Fitting an antibody Fv to a DUF7508 domain-containing protein

This site asks a binder to meet positive charges, negative charges and a small nonpolar patch all at once, and to replace the water it strips from any polar group it buries. The target is a DUF7508 domain-containing protein from unclassified Halobacteriales.

Target sequence: MPLSKRWRDLDRDAVGATPNRYGVVEFGTDGEVESIEVGVVRDTVKDAVAYGDHGQVRWQAAQNRDHAERLAADHRDRH

Starting Fv: VH: EVQLQQSGPVLVKPGASVKISCKASGYTFTKHSMHWVRQSNGKSLEWIGRISTGSGRRSYKHNFKDKASLTVDKSSSTAYMELHSLTSEDSAVYYCARKPFDYWGQGTTLTVSS VL: QAVVTQESALTTSPGETVTLTCRSSTGALTDIHIVNWVQEKPDHLFTGLIAGTTLRLPGVPARFSGSLIGDKAALTITGAQTEDEAIYFCALLEGSAWVFGGGTKLTVL

A model of the two together, with the target as the first chain:
């Protein structure tokens, strides 16, 4: 299942809004998911702003890394 | 290996448009956004805008959004910048640079003369 | 909007450590900011050195490092060499737009 959060433009302001917590991060363009990553949300979004080519981002914080991995696995297979 | 080759120098009159090309080689073109930057004789660099080479999504510095139009041709691994309504203040060296500014083109000198 | 400020010129000697700084008029630079460093050598030869404030790009000599020092971003050259004589620009990401500093001319004598 895609995250239910609103998409943000992938820019410096998006980095400022990130929590410093493990979570699932979805990257996309025009509302369509292009990739799903697990990690510390701030670090993951910073790396994508610095090096990636996606237009939009959204995320969901998780309780811990294992929870984030389970959420991401559920999301990856059907996009 | 990574190379960004820009089109040659351009001399035009005020009011003209020009299209500068930037041909990439040595890497997967769609994996790196292309940025455009100009350098005036005062040595300052101005960021003009960028284009996602995969999606075609563009963003521009506000003062360039009516001056510049960025496009890509994925089949030739070439990025283009069209500059409109040129004035003498647009005379500069224009560069393409791939994200994250690691490799740059050799520059295209634009001269706008009356 | 933001003005990005760098030292206009610095002089060092071979073997010395020199630090160039990059400051934003809008406030302190912190871990949420993205600062890149670029070198310009004669005849408009540009190359990237640092991305994401701290990441040395592939092929860049190990003497170059990026960091945050106080409220600024910094480029440190540990053991400067004569070929490091160049102009160094920082670029700060503001929203979706990049803002370049005015550049620091480094002289190595």
């Amino acid at each position: 299942m895609p995250l239910s959060k609103r998409w943000r433009d992938l820019d410096r302001d998006a980095v400022g809004a990130t929590p410093n917590r493990y979570g699932v991060v979805e990257f996309g363009t025009d509302g369509e998911v292009e990739s799903i990553e697990v990690g510390v949300v701030r670090d993951t979004v910073k790396d994508a702003v610095a090096y990636g080519d996606h237009g939009q981002v959204r995320w969901q914080a998780a309780q811990n890394r294992d929870h984030a991995e389970r959420l991401a696995a559920d999301h990856r297979d059907r996009h | 290996e990574v190379q960004l080759q820009q089109s040659g120098p351009v001399l035009v009159k005020p009011g003209a448009s020009v299209k500068i090309s930037c041909k990439a080689s040595g890497y997967t073109f769609t994996k790196h956004s292309m940025h455009w930057v100009r350098q005036s004789n005062g040595k300052s660099l101005e960021w003009i805008g960028r284009i996602s080479t995969g999606s075609g999504r563009r963003s521009y510095k506000h003062n360039f959004k009516d001056k510049a139009s960025l496009t890509v041709d994925k089949s030739s691994s070439t990025a283009y910048m069209e500059l409109h309504s040129l004035t003498s203040e647009d005379s500069a060296v224009y560069y393409c640079a791939r994200k994250p500014f690691d490799y740059w083109g050799q520059g295209t000198t634009l001269t706008v003369s009356s | 909007q933001a003005v990005v400020t760098q030292e206009s010129a610095l002089t060092t000697s071979p073997g010395e450590t020199v630090t160039l700084t990059c400051r934003s008029s809008t406030g302190a630079l912190t871990d949420i900011h993205i600062v890149n460093w670029v070198q310009e050598k004669p005849d408009h030869l540009f190359t990237g050195l640092i991305a994401g404030t701290t990441l040395r790009l592939p092929g860049v000599p190990a003497r170059f490092s990026g960091s945050l020092i106080g409220d600024k971003a910094a480029l440190t050259i540990t053991g400067a060499q004569t070929e490091d004589e160049a102009i160094y620009f920082c670029a700060l990401l503001e929203g979706s737009a990049w803002v370049f500093g005015g550049g620091t001319k480094l002289t190595v004598l």

Binder residues are marked HC (heavy chain) or LC (light chain), and unmarked residues are the target's. Numbering runs sequentially along each chain, not by an antibody scheme. Every structure and effect described here rests on a computed prediction of the interface, not on measurement. Each mutant is compared with the working design, the best so far, which is initially the starting Fv.

1. LC D31N/G95F changes an aspartate whose backbone hydrogen-bonds to Lys46 and a glycine whose backbone bonds to that of Arg12. Is this mutant predicted to be a stronger or weaker binder than the working design? Weaker. No reliable bound structure emerges, so the lost charge and the added bulk both remain suspects.

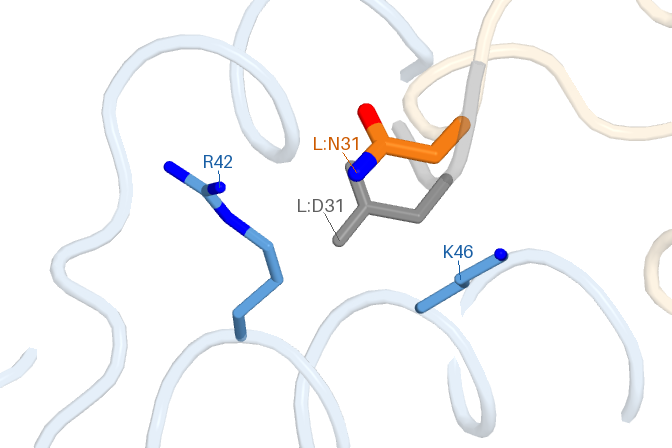
LC D31N beside Arg42 and Lys46, with the old side chain gray, the new one orange and target residues blue. Here and below, any dashes link polar atoms that lie close in one sampled model; the text goes by what most predictions agree on, which may be fewer bonds.

2. HC T53K/P100M replaces a threonine that grazes Asp53 and a proline that rests against Tyr51. Is predicted binding lost? Yes, it declines. The modelled complex is too uncertain to interpret, and this pair alone cannot show which mutation is responsible.

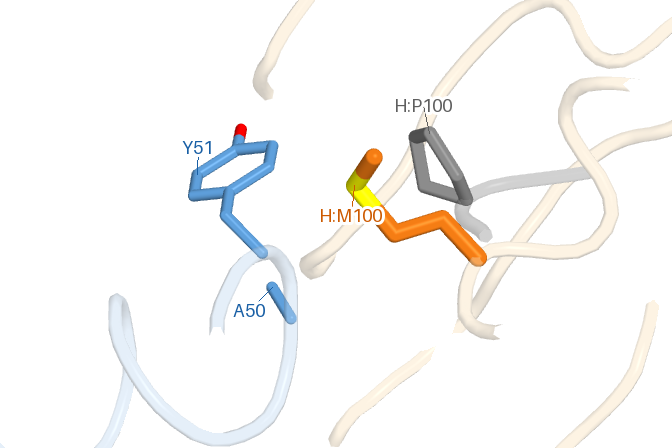
HC P100M with Ala50 and Tyr51.

3. LC D31K reverses the charge of the residue whose backbone bonds to Lys46. Is any binding penalty expected? Yes, a large one. There is no dependable structure to inspect, but a lysine near Arg42 and Lys46 is plausibly repelled where an aspartate is attracted.

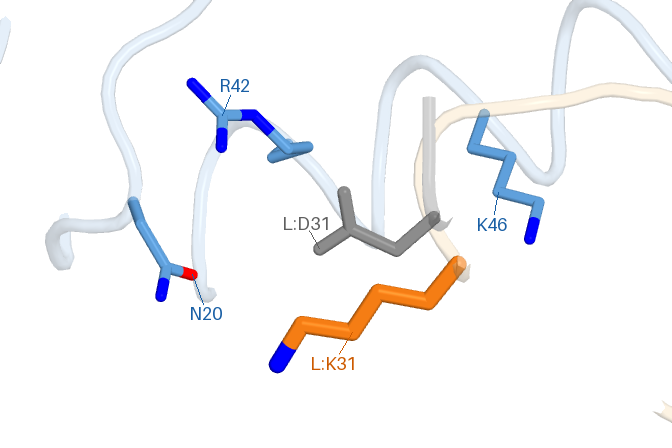
LC D31K with Asn20, Arg42 and Lys46.

4. HC T53L/R57K alters the threonine at the edge of Asp53 and an arginine that forms a salt bridge with Asp30 and lies against Gly55. Does this leave computed binding unchanged? Yes, essentially, and the working design stays. HC Leu53 bonds to Asp53 through its backbone, while HC Lys57 pairs with Asp9. Exchanging one acidic partner for another may be a roughly even trade.

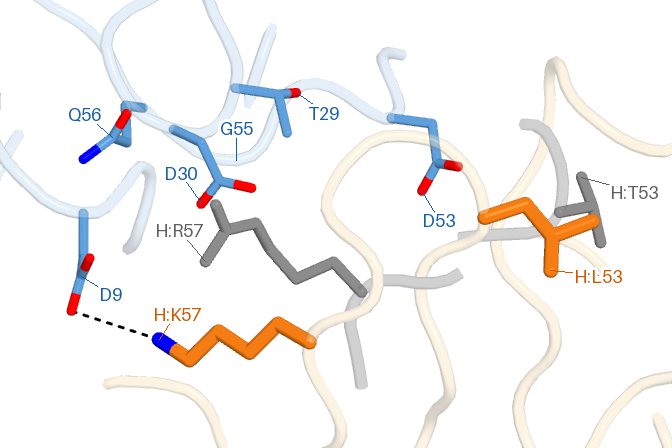
HC T53L/R57K with Asp9, Asp30, Asp53 and Gly55.

5. LC I34Q/L55P removes an isoleucine nestled against Lys46, Val49 and Ala50, and a leucine touching Tyr51. Does the mutant show enhanced predicted affinity? No, it is greatly diminished. The Fv cannot be placed with confidence. A polar amide may suit the nonpolar patch poorly, proline may distort its loop, or both.

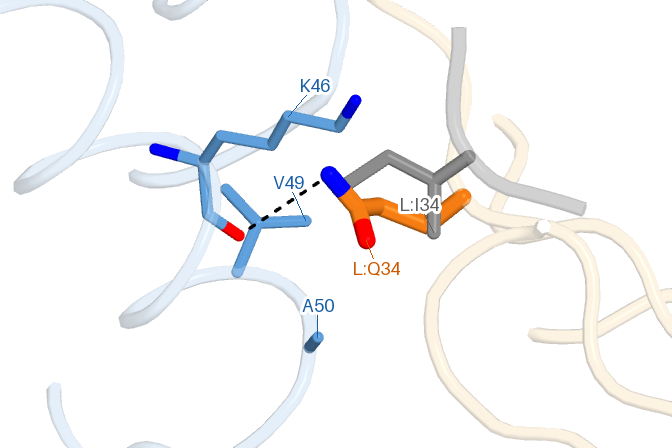
LC I34Q with Lys46, Val49 and Ala50.

6. HC K99M/LC D31R changes the aspartate beside Lys46 and a lysine that hydrogen-bonds to the backbones of Val49 and Gly52 while lying along Ala50, Tyr51 and Gly52. Is modelled binding stronger or weaker? Weaker. No trustworthy contacts are available. Repulsion of LC Arg31 would agree with mutant 3, so the result need not mean that HC Lys99 is essential.

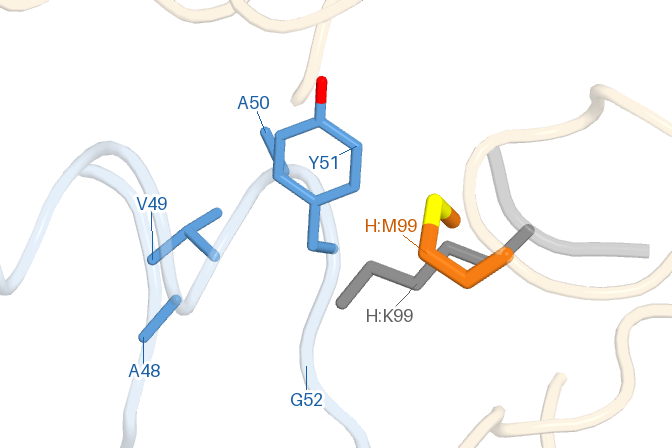
HC K99M with the target stretch from Ala48 to Gly52.

7. LC I32L moves the branch point of a side chain that contacts Gly16 and Arg42. Is binding lost in the prediction? No, it is preserved, though the mutation is not carried forward. The leucine keeps Arg42, gives up Gly16 and makes a backbone hydrogen bond to Arg12, changes that seem to cancel.

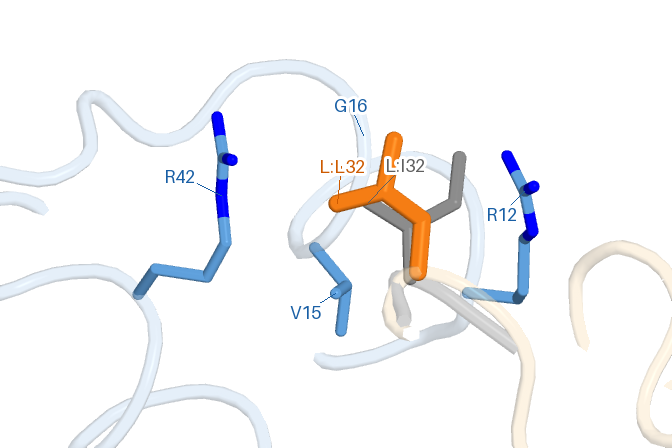
LC I32L with Arg12, Val15, Gly16 and Arg42.

8. HC G54R puts a long, charged side chain where glycine only brushes Asp53. Is there any predicted binding penalty? None; it is a bonus, and this mutant becomes the working design. The arginine forms salt bridges with Glu34 and Asp53 and hydrogen-bonds to the Asp53 backbone. Its reach and its broad guanidinium group probably let it engage acids that glycine cannot.

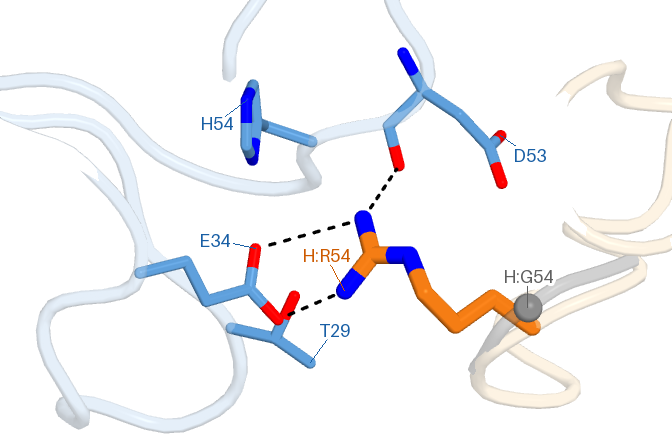
HC G54R with Thr29, Glu34, Asp53 and His54.

9. HC R57K/LC L93F replaces the arginine paired with Asp30 and a leucine leaning on Arg12. Is expected binding unchanged? No, it drops steeply. The bound arrangement is unresolved. Since HC R57K is tolerated in mutant 4, crowding by the phenylalanine is a reasonable guess, although the accompanying mutations differ.

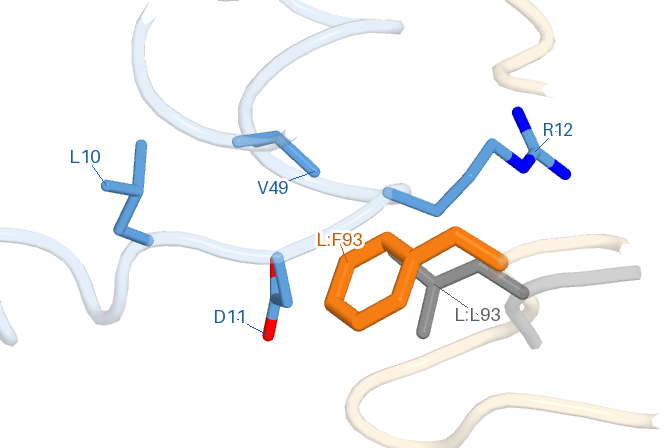
LC L93F with Leu10, Asp11, Arg12 and Val49.

10. HC T53K/K99L changes the threonine bordering Asp53 and the lysine bonded to the Val49 and Gly52 backbones. Is computed affinity enhanced? No, it is comparable, and neither mutation is kept. HC Lys53 makes a backbone bond to Asp53, and HC Leu99 still covers Ala50 and Tyr51 but lacks the lysine's hydrogen bonds. Elsewhere, HC His32 meets Tyr51, HC Arg54 bonds to His54 and LC Ile34 reaches Val15, while HC Ser33 releases Asp53 and LC Ala51 leaves Tyr51. Retained packing and new contacts may offset the losses.

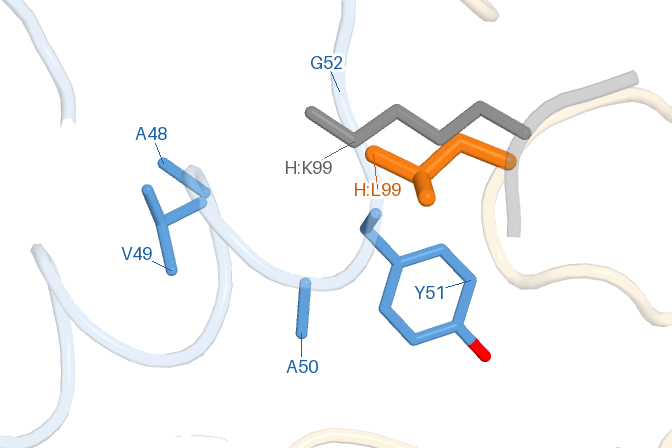
HC K99L with the target stretch from Ala48 to Gly52.

11. LC I32T/L55N puts polar side chains in place of the isoleucine on Gly16 and Arg42 and the leucine on Tyr51. Is this a stronger or weaker binder, as modelled? Stronger, and both mutations join the working design. LC Thr32 hydrogen-bonds to Arg12 through both backbone and side chain while fitting against Val15, Gly16 and Arg42, and LC Asn55 bonds to Tyr51. HC Arg50 gains a salt bridge with Asp53, and LC His33 a bond to Arg12. HC Arg57 trades Asp30 for the His54 backbone, and HC Lys99 stops packing against Gly52. Added hydrogen bonding with little loss of packing probably explains the gain, but neither mutation can claim it alone.

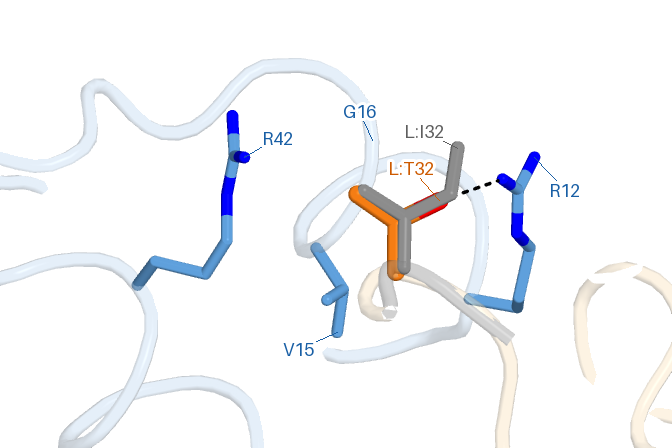
LC I32T with Arg12, Val15, Gly16 and Arg42.

12. LC S96Y/W98Y replaces a serine that skims Asp11 and a tryptophan with no lasting target contact. Is predicted binding lost? No, it is gained, and both tyrosines are carried forward. LC Tyr96 still hardly reaches Asp11 and LC Tyr98 has no consistent partner on the target, so the contacts do not explain the improvement.

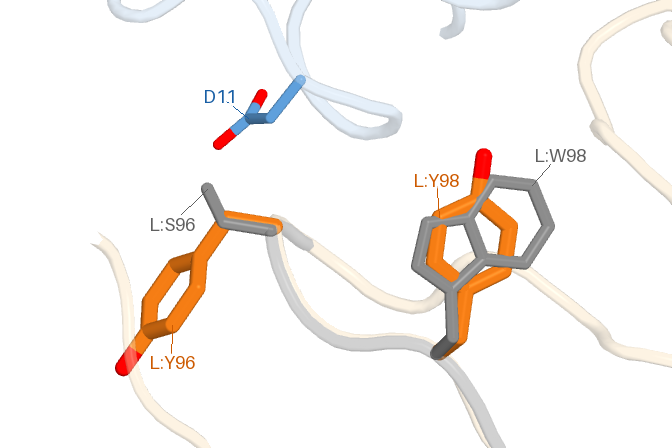
LC S96Y/W98Y with Asp11.

13. HC P100M, now on its own, replaces the proline against Tyr51. Is any binding penalty computed? Yes, a severe one. Methionine also touches Tyr51, so contact alone does not account for it. Proline's compact, rigid ring may hold CDR-H3 in a shape that a flexible side chain cannot maintain, which would also fit mutant 2.

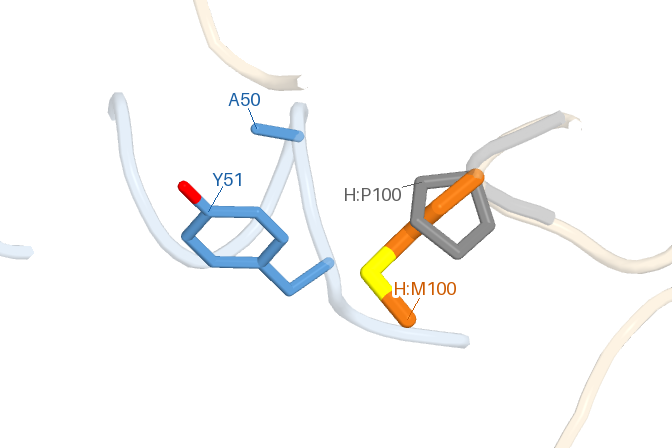
HC P100M with Ala50 and Tyr51.

14. HC R57N/K99H changes the arginine that now bonds to the His54 backbone and rests on Gly55, along with the lysine bonded to Val49 and Gly52. Does modelled binding stay unchanged? No, it goes down. HC Asn57 scarcely reaches Gly55. HC His99 stays against Ala50 and Tyr51 and bonds to the Val49 and Ala50 backbones, while HC Arg50 picks up the Gly52 backbone. Shorter reach and less positive charge near an acidic surface may both contribute.

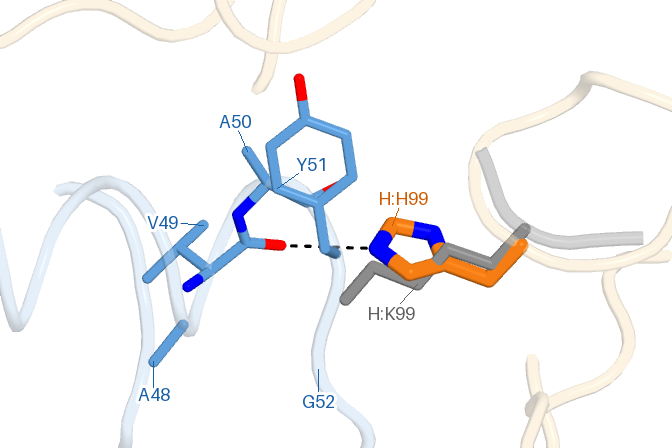
HC K99H with the target stretch from Ala48 to Gly52.

15. LC T32D/G95V alters the threonine that bonds to Arg12 and contacts Val15, Gly16 and Arg42, plus the glycine paired with the Arg12 backbone. Is expected affinity enhanced? No, it is sharply diminished. Yet LC Asp32 forms salt bridges with Arg12 and Arg42, and LC Val95 keeps the backbone bond and touches Asp11. The threonine's packing disappears, however, and LC Asp31 shifts its salt bridge from Arg42 to Lys46. Dehydrating a carboxylate may cost more than the bridges repay, or valine may strain the loop.

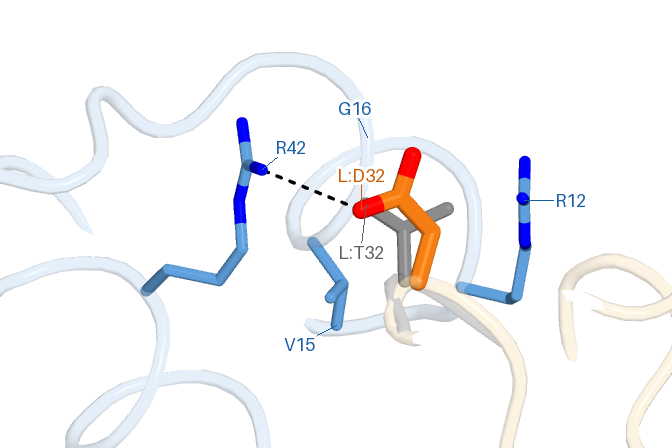
LC T32D with Arg12, Val15, Gly16 and Arg42.

16. HC T30H/LC I34Q replaces a threonine on the fringe of Asp53 and the isoleucine against Lys46 and Val49. Is predicted binding stronger or weaker? Much weaker. Both new residues keep the old partners, but their neighbors move: LC Thr32 loses its packing with Gly16 and Arg42, and LC Asp31 exchanges its backbone bond to Lys46 for packing and a salt bridge there. HC Arg57 regains Asp30. Mutant 5 shares LC I34Q and also fares badly, which casts suspicion on glutamine without isolating it.

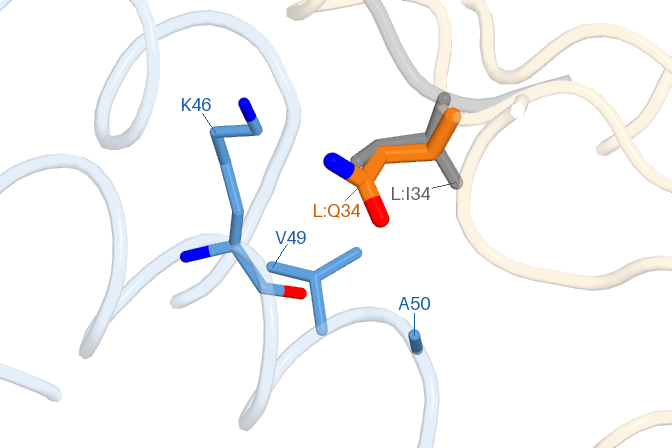
LC I34Q with Lys46, Val49 and Ala50.

17. HC T30N/LC H33I changes the same peripheral threonine and a histidine that both lies against Arg12 and hydrogen-bonds to it. Is computed binding lost? Yes, it declines. HC Asn30 remains marginal to Asp53, and LC Ile33 makes only glancing contact with Arg12 and Lys46. Losing the histidine's hold on Arg12 is the likelier cause, though the mutations are not tested separately.

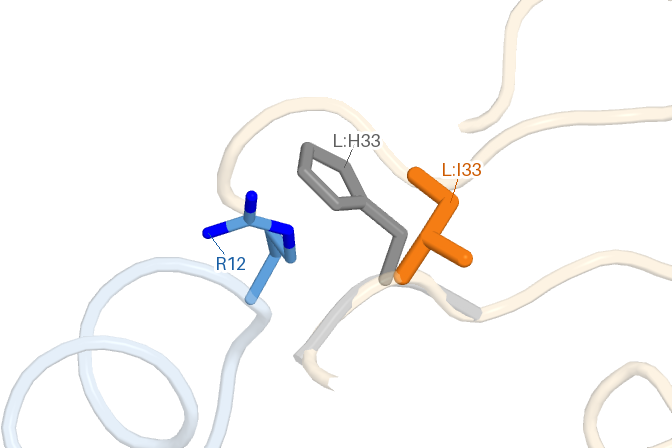
LC H33I with Arg12.

The best design overall is mutant 12, which carries HC G54R and LC I32T/L55N/S96Y/W98Y. It is predicted to bind far better than the starting Fv, and its interface is modelled with confidence.

Final Fv: VH: EVQLQQSGPVLVKPGASVKISCKASGYTFTKHSMHWVRQSNGKSLEWIGRISTRSGRRSYKHNFKDKASLTVDKSSSTAYMELHSLTSEDSAVYYCARKPFDYWGQGTTLTVSS VL: QAVVTQESALTTSPGETVTLTCRSSTGALTDTHIVNWVQEKPDHLFTGLIAGTTNRLPGVPARFSGSLIGDKAALTITGAQTEDEAIYFCALLEGYAYVFGGGTKLTVL

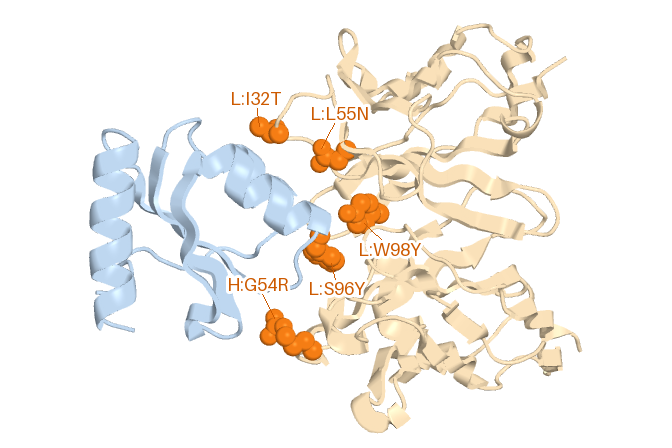
The whole final complex, with the target pale blue, the binder pale orange and side chains that differ from the start as orange spheres.

On the target's acidic side, the predictions favor long, positive side chains and hydrogen-bond donors. HC Arg54 spans Glu34 and Asp53, HC Arg50 and HC Ser52 also engage Asp53, and HC Arg57 reaches the His54 backbone. Around Arg12, Arg42 and Lys46, they favor an acid at LC 31, a small neutral hydrogen-bonding residue at LC 32 and histidine at LC 33, with LC Leu93 and LC Gly95 left in place. Along Val49 to Tyr51, they favor nonpolar LC Ile34 and rigid HC Pro100, with LC Asn55 as a polar partner for the tyrosine. Lysine serves at HC 99, although leucine is tolerated alongside HC T53K. Tyrosines at LC 96 and 98 are favored as a pair, for no evident reason.

The predictions argue most clearly against positive charge at LC 31 and methionine at HC 100. Paired mutations also warn against glutamine at LC 34 and extra bulk at LC 93 or 95, and suggest that new salt bridges are a poor bargain here when they displace close packing.